# A nanobody against a Paenibacillus DnaA N-terminal domain-containing protein

The target is a DnaA N-terminal domain-containing protein from Paenibacillus.

Target sequence: MNLLERRLVSLMKQMSTEEQQDLCIQAGLMIYMKEGLKREEIKINISEDFKSKFERDVNKDEMLWMYALEEIKLYISPIEFETWFLTTKGKYNCDGTLIVLCRTSPQIVWLSRRHDSFIKLMVSTIIGDKVNIKYELLQ

Starting nanobody, numbered sequentially along the chain: EVQLQASGGGLVQAGGSLRLSCAASRSSFIRLIMGWYRQAPGKQRELVASITRLGRTNYPDSVKGRFAISRDNAENTVYLQMNSLKPEDTAVYYCNTFSASEGQFWGQGTQVTVSS

Modelled complex:
């Protein structure tokens, strides 16, 4: 284990379990985003089965909202998160639009009226760019 | 209610650096998205930097690479390191926080003036 790895382990030991989880989520998403952006630069000697499973299991157009949900639950009560956010899904389009897919019409109204500014700030900060948010019913 | 106190503004020559800070008085600081905005005379207020609890950040192209936001959850403080300052960075800088339950809160602005 190199010097940087030893330093990281030492720092993690000083963190709460919640802080350790936050670090792991953030690091995982940073690696995922970096690998996605540099895919053409990576020469990977990986079986075709593994590549197919990786792309299927890690749907990048859904990854943004999944990360956003992990952030959001740190900002609100568990009851509020379970009521309004837990069952939602998201699709991030290449045009910079995030579609938040809701199970019910009351979810759409609540999120779009009470939380739209919060969600927009959160998501734009996560991706480091502007984002448009739309709320739709799940089919 | 959240009380915000911004400091660190002043006069600096082009190419120089400043570090702004904003202390929040609220014990629930870790549940806040923090940001910096600026407003030049005759212009609309614009986002300069934002940061999530997990450390994701966003900057407009005009400051990307020159400005860095950071937060210290233990000290309830957010910072904006501004490097390679240009005259067009002259503005009143506001720290801002967003509570999911209570909406936006604004600090008092601090003047940053960059002389050529």
């Amino acid at each position: 284990m190199n010097l940087l790895e030893r330093r990281l382990v030492s720092l993690m030991k000083q963190m709460s379990t919640e802080e350790q989880q936050d670090l792991c989520i953030q690091a995982g998403l940073m690696i995922y985003m970096k690998e996605g952006l540099k895919r053409e630069e990576i020469k990977i000697n990986i079986s075709e089965d593994f590549k197919s499973k990786f792309e299927r299991d890690v749907n990048k157009d859904e990854m943004l909202w999944m990360y956003a949900l992990e952030e959001i639950k740190l900002y609100i009560s568990p009851i509020e998160f379970e009521t309004w956010f837990l069952t939602t899904k998201g699709k991030y389009n290449c045009d910079g639009t995030l579609i938040v897919l809701c199970r019910t019409s009351p979810q759409i109204v609540w999120l779009s009226r009470r939380h739209d500014s919060f969600i927009k700030l959160m998501v734009s900060t996560i991706i480091g760019d502007k984002v448009n948010i739309k709320y739709e019913l799940l089919q | 209610e959240v009380q915000l106190q911004a400091s660190g503004g002043g006069l600096v020559q082009a190419g120089g650096s400043l570090r702004l800070s904003c202390a929040a008085s609220r014990s629930s600081f870790i549940r806040l998205i923090m940001g910096w905005y600026r407003q030049a005379p005759g212009k609309q207020r614009e986002l300069v930097a934002s940061i999530t609890r997990l450390g994701r950040t966003n900057y407009p192209d005009s400051v990307k690479g020159r400005f860095a936001i950071s937060r210290d959850n233990a000290e309830n403080t957010v910072y904006l390191q501004m490097n390679s300052l240009k005259p067009e960075d002259t503005a009143v800088y506001y720290c801002n926080t967003f509570s999911a339950s209570e909406g936006q809160f604004w600090g008092q602005g601090t003047q940053v003036t960059v002389s050529s």

All structures and binding outcomes here are computed, and none has been checked by experiment.

## The binding loops and the target's helices

The first candidate is L54V + A100Y, and its predicted effect on binding is unfavorable. In the starting design, L54 in CDR2 rests against target E71 and L74, and its backbone hydrogen-bonds to E71. A100 in CDR3 lies against target F118, with a backbone hydrogen bond to target H115. The candidate has no reliable docked arrangement. Valine may reach too little, or tyrosine may crowd a spot sized for a methyl group, but the pair cannot tell us which. The starting design remains the incumbent.

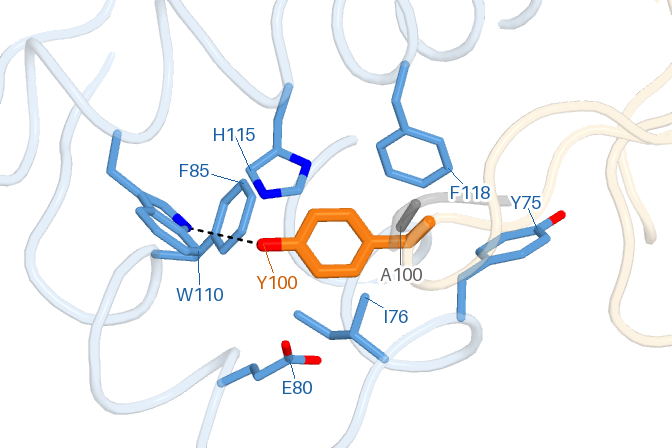
A100Y near target H115 and F118, with the old side chain gray, the new one orange and target residues blue. The close-ups each come from a single predicted structure, whose polar contacts are dashed; only those that persist from model to model count as bonds in the text.

After I33V + T52E, the predicted affinity is much lower. I33 in CDR1 sits against a hydrophobic patch formed by target Y75, F118, L121 and M122. T52 in CDR2 hydrogen-bonds to target E71 and touches target T125. No convincing complex emerges. Valine would trim the hydrophobic contact and glutamate would put one acid beside another, so either swap could be responsible.

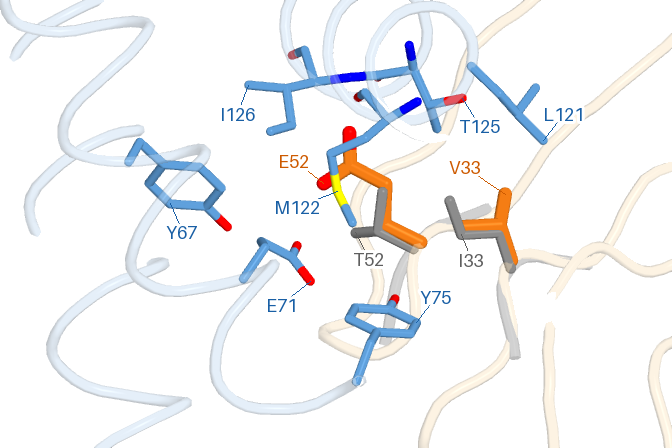
I33V + T52E laid onto the earlier pose, with target E71, Y75, L121, M122 and T125.

Should T52K be adopted, the target is expected to be held far more weakly. One might hope for a salt bridge from lysine to target E71, yet the binder finds no dependable placement. I infer that the space between target E71 and T125 suits a short hydroxyl-bearing side chain better than a long charged one.

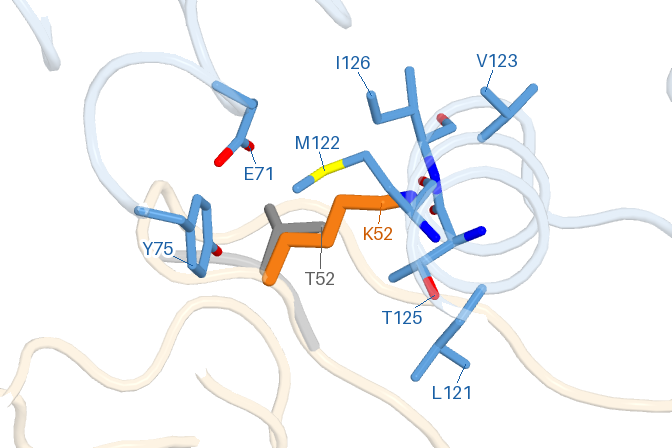
T52K laid onto the earlier pose, with target E71, M122 and T125.

I'd call I51Y a loser for predicted binding. This CDR2 isoleucine only grazes target T125, but with tyrosine the docking becomes uncertain. So little contact explains little; perhaps the larger ring disturbs the support for the neighboring loop residues.

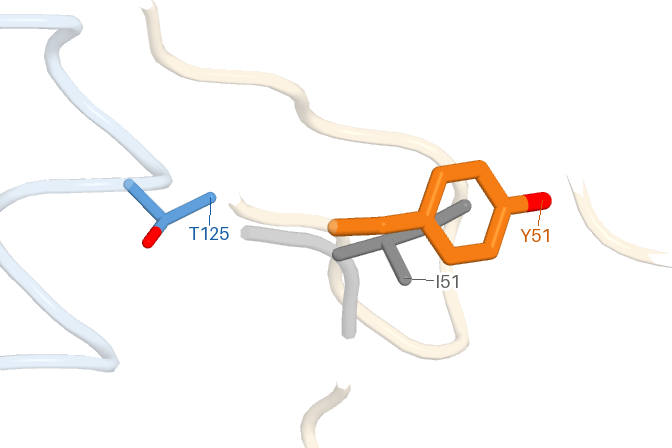
I51Y with target T125.

For L32M + T52E, the computed outcome against the incumbent is a large loss. L32 in CDR1 merely brushes target Y75, whereas the binder's T52 supplies a hydrogen bond to target E71. Again there is no trustworthy complex. Both candidates containing T52E fare badly, which casts suspicion on the glutamate without isolating it.

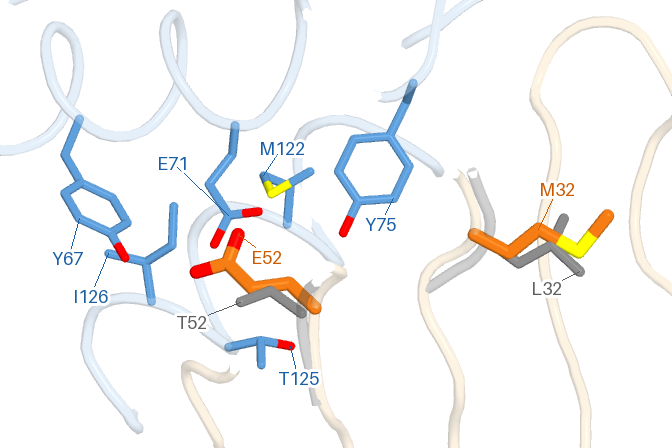
L32M + T52E laid onto the earlier pose, with target E71, Y75 and T125.

## CDR2 and the surface around target E71

R56Y is predicted to be favorable for binding. The CDR2 arginine lies against target Y67 and I126 and hydrogen-bonds to the I126 backbone. Tyrosine gives up that bond and the Y67 contact, and settles against target E71, T125 and I126. A broad, rigid ring plausibly covers this surface better than a flexible charged chain. R56Y is carried forward in the new incumbent.

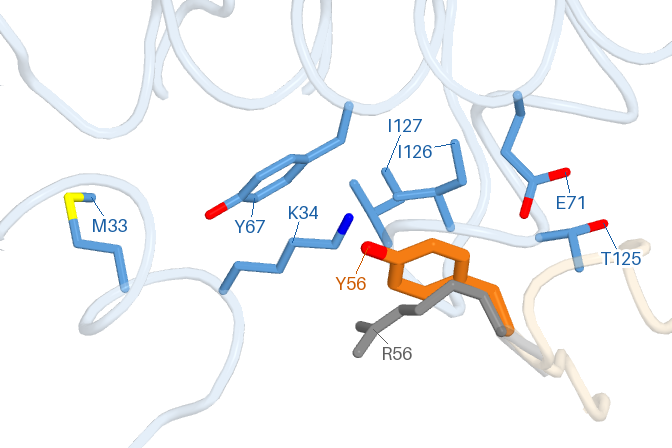
R56Y with target Y67, E71, T125 and I126.

With S50D + R53Y, both in CDR2, the modelled affinity drops sharply. The binder's S50 hydrogen-bonds to target T125, while its R53 leans on target L74 and Y75 and makes a backbone hydrogen bond to Y75. The candidate cannot be placed with confidence. Burying an aspartate where a small hydroxyl fits could be costly, though the added ring may also contribute.

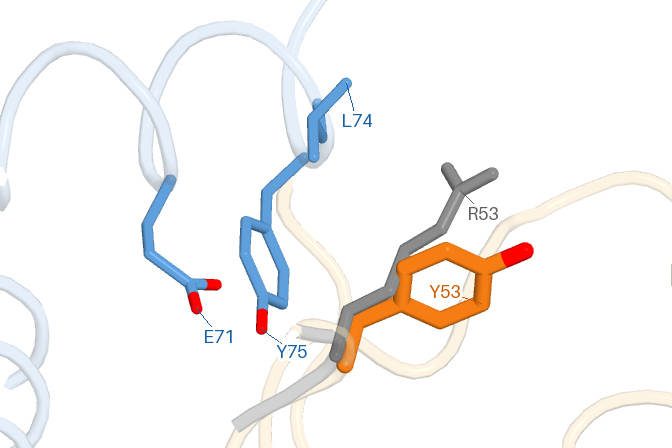
R53Y laid onto the earlier pose, with target E71, L74 and Y75.

Adopting L54Y + F98L is expected to loosen the hold on the target greatly. The binder's L54 covers target E71 and L74, and F98 in CDR3 lies along target S117, F118 and L121. The pair enlarges one hydrophobic side chain and strips the ring from another, leaving no credible complex. Either change in shape could spoil the fit.

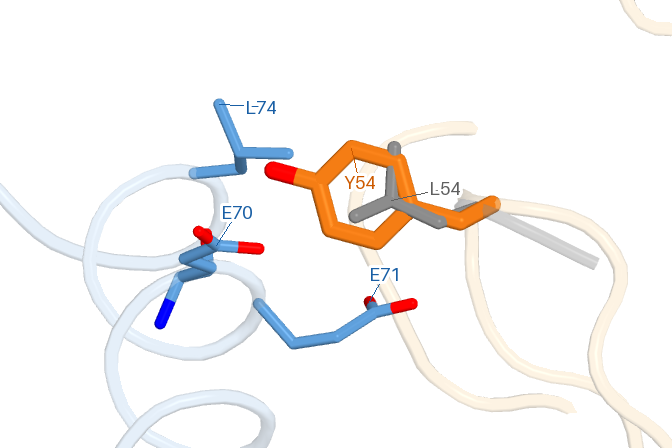
L54Y laid onto the earlier pose, with target E70, E71 and L74.

I'd call R53S + Y56I a heavy loser in predicted binding. Serine removes most of the side chain that meets target L74 and Y75, and isoleucine replaces the ring lying on target E71, T125 and I126. The docking is unresolved. Lost surface at both CDR2 positions is a reasonable explanation, but their shares are unknown.

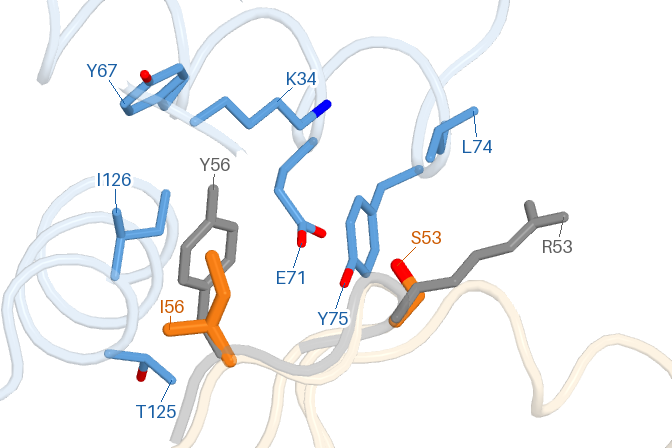
R53S + Y56I laid onto the earlier pose, with target E71, L74, Y75, T125 and I126.

Measured against the incumbent, the computed outcome for Y56Q is a large loss. Glutamine hydrogen-bonds to target Y67 and still touches target I126, but abandons the tyrosine's contacts with target E71 and T125. The backbone hydrogen bond from binder L54 to target E71 also disappears. As with arginine, reaching Y67 seems a poor substitute for the ring's coverage.

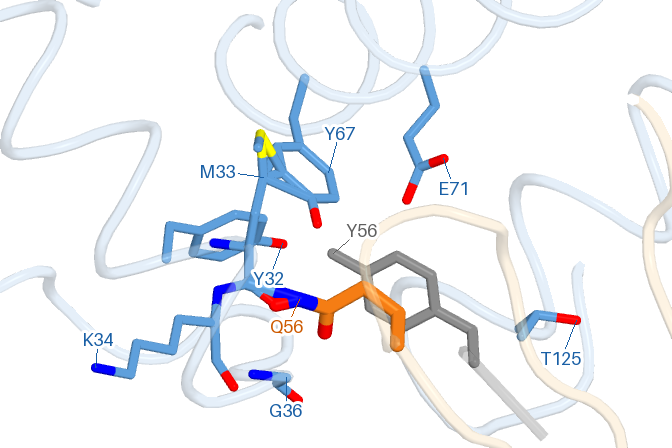
Y56Q with target Y67, E71 and T125.

## CDR1 and the surface around target Y75

I30T is predicted to be strongly favorable. Neither isoleucine nor threonine at this CDR1 position makes lasting contact with the target, so the contacts do not explain the gain. A smaller, more polar residue may help the loop adopt a suitable shape, but that is conjecture. I30T joins R56Y in the incumbent.

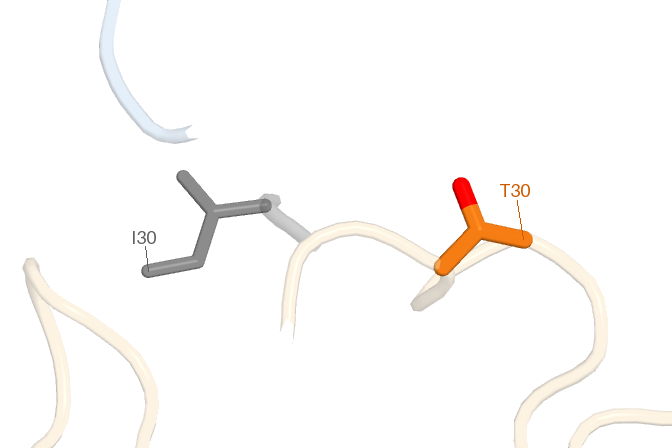
I30T, with the old binder laid onto the new pose and no target residue close enough to be drawn.

After I33V alone, the predicted affinity is much lower. Valine meets the same target residues as isoleucine: Y75, F118, L121 and M122. Elsewhere, binder R53 gains a backbone hydrogen bond to target E71, while binder Y56 loses touch with E71. The missing methyl group probably leaves the hydrophobic patch less well filled and lets the binder shift. An unchanged set of neighbors does not guarantee an equally good fit.

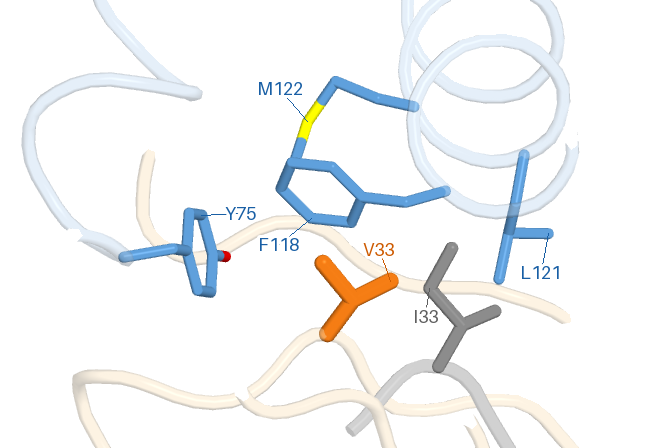
I33V with target Y75, F118, L121 and M122.

Should R53T be adopted, the target is expected to be held about as tightly. Threonine preserves this CDR2 position's contact and backbone hydrogen bond with target Y75, and adds a side-chain hydrogen bond to it. Arginine's length and charge therefore look dispensable, although the new bond brings no clear advantage. The incumbent keeps R53.

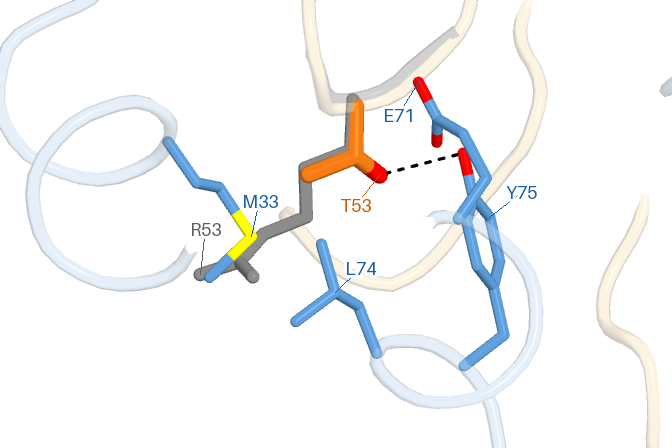
R53T near target L74 and Y75, with the old binder laid onto the new pose.

## The rim and center of the interface

I'd call N58F a big loser for modelled binding. The CDR2 asparagine sits against target S124, T125 and G128, where a helix gives way to a loop. Phenylalanine keeps T125 and G128, loses S124 and reaches target D129. A bulky nonpolar ring seems ill suited to this turn, with its polar side chains and backbone groups.

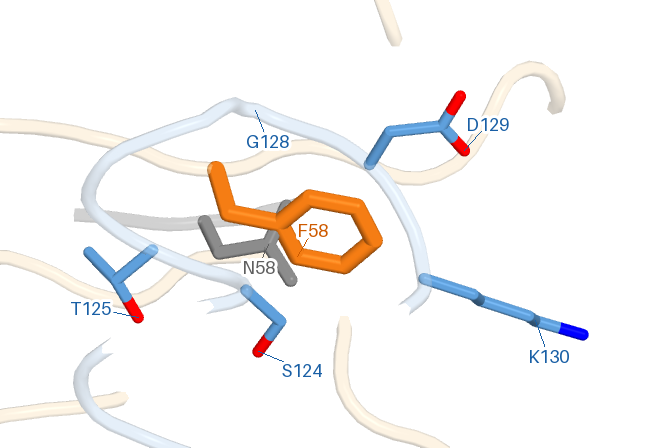
N58F with target S124, T125, G128 and D129.

For M34A + S101D, the predicted outcome relative to the incumbent is a gain. Position 34 in CDR1 has no persistent target contact before or after. In CDR3, S101 only skims target R114, and the aspartate ends up near target E80, a pairing of like charges that would ordinarily hurt. Binder R53 does gain a hydrogen bond to the backbone of target L74, hinting at a small rearrangement. Neither swap can be credited alone, and both enter the incumbent.

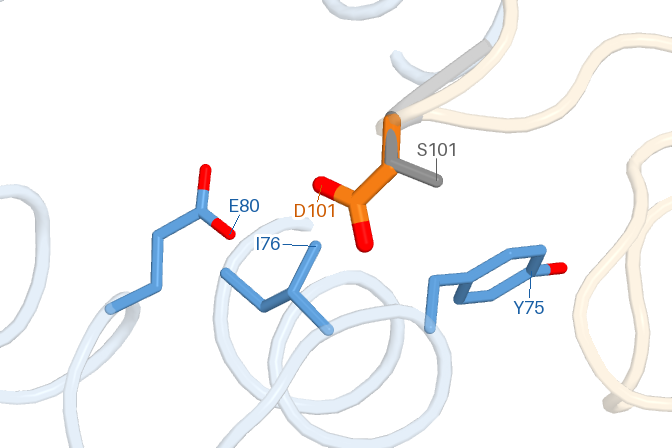
S101D with target Y75, I76 and E80.

L32M + E102S is predicted to be favorable. Methionine in CDR1 brushes target Y75 as lightly as leucine does, and position 102 in CDR3 makes no steady contact either way. Binder R53 loses its recent hydrogen bond to target L74, so the contacts offer no explanation. Removing an acid next to binder D101 might help. The pair is carried forward, and this tolerance of methionine adds to the suspicion that T52E drives the loss with L32M + T52E.

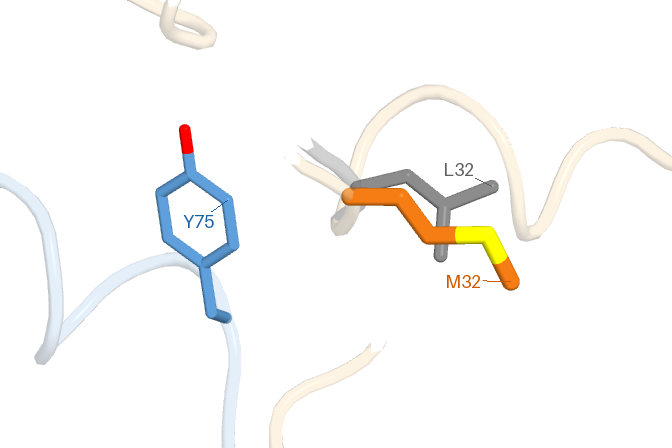
L32M with target Y75, the old binder laid onto the new pose.

With N58D, the computed affinity falls steeply. In this incumbent, the asparagine touches target S124, T125 and G128 and hydrogen-bonds to the backbone of target D129. Aspartate is nearly the same size, yet gives no reliable complex. It lacks the amide's hydrogen-bond donor and brings a negative charge toward D129. Taken with the phenylalanine result, this suggests a need for a compact, neutral, polar residue.

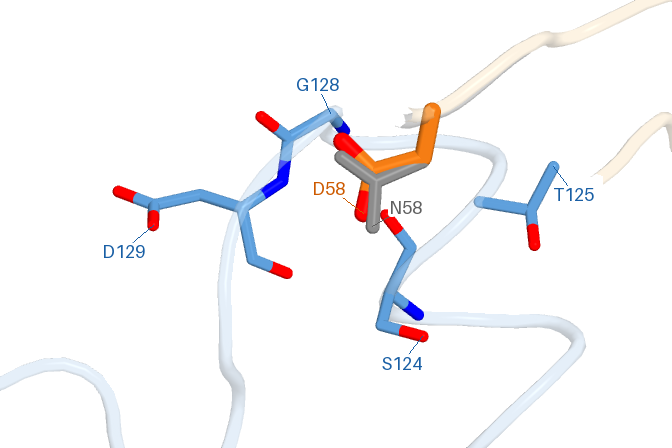
N58D laid onto the earlier pose, with target S124, T125, G128 and D129.

Should T52Y be adopted, the predicted hold on the target is far weaker. The threonine now nestles among target E71, M122 and T125, still hydrogen-bonded to E71. Tyrosine also has a hydroxyl, but no convincing docking survives the swap. Glutamate, lysine and tyrosine differ in chemistry and are all larger than threonine, so limited room is the simplest shared explanation.

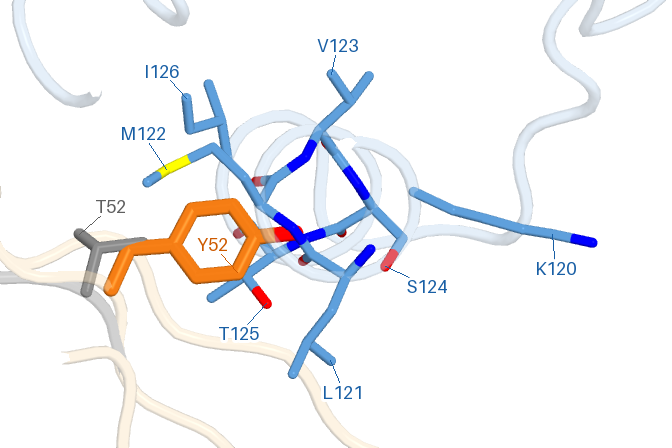
T52Y laid onto the earlier pose, with target L121, M122 and T125.

## What this target wants from a binder

The best design carries I30T + L32M + M34A + R56Y + S101D + E102S. It is predicted to bind far better than the starting nanobody, with a confidently modelled interface.

Final sequence: EVQLQASGGGLVQAGGSLRLSCAASRSSFTRMIAGWYRQAPGKQRELVASITRLGYTNYPDSVKGRFAISRDNAENTVYLQMNSLKPEDTAVYYCNTFSADSGQFWGQGTQVTVSS

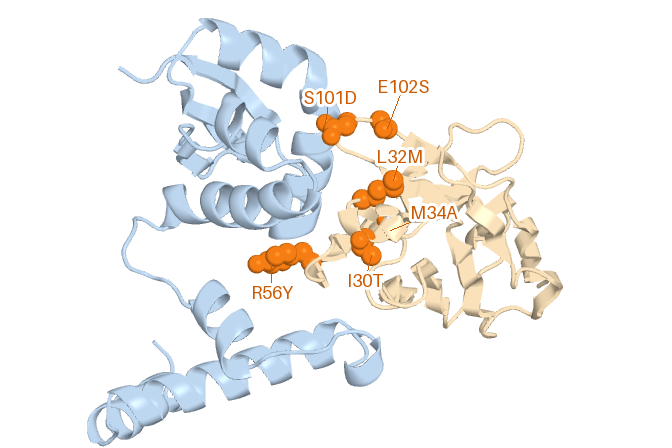
The final complex, with the target pale blue, the binder pale orange and side chains that differ from the start as orange spheres.

The predictions favor a well-filled hydrophobic center, with binder I33 against target Y75, F118, L121 and M122. Binder F98 and A100 flank it at target F118, R31 meets target Y75, and L54 covers target E71 and L74. Of these flanking residues, R31 is untested and the others are changed only in losing pairs, so their individual requirements remain open.

In CDR2, the predictions favor small hydroxyl side chains: T52 bonded to target E71 and, on weaker evidence, S50 bonded to target T125. They also favor a tyrosine ring at binder position 56 over target E71, T125 and I126, and a neutral amide at 58 beside the target's G128 and D129. Position 53 accepts arginine or threonine, both keeping the backbone bond to target Y75. Away from direct contact, threonine is preferred at binder position 30, while the swaps at 32, 34, 101 and 102 are supported only as pairs.

The binder changes to avoid, by these predictions, are shortening I33, enlarging T52, putting tyrosine at 51, trading the ring at 56 for a flexible polar chain, and placing an acid or a bulky ring at 58.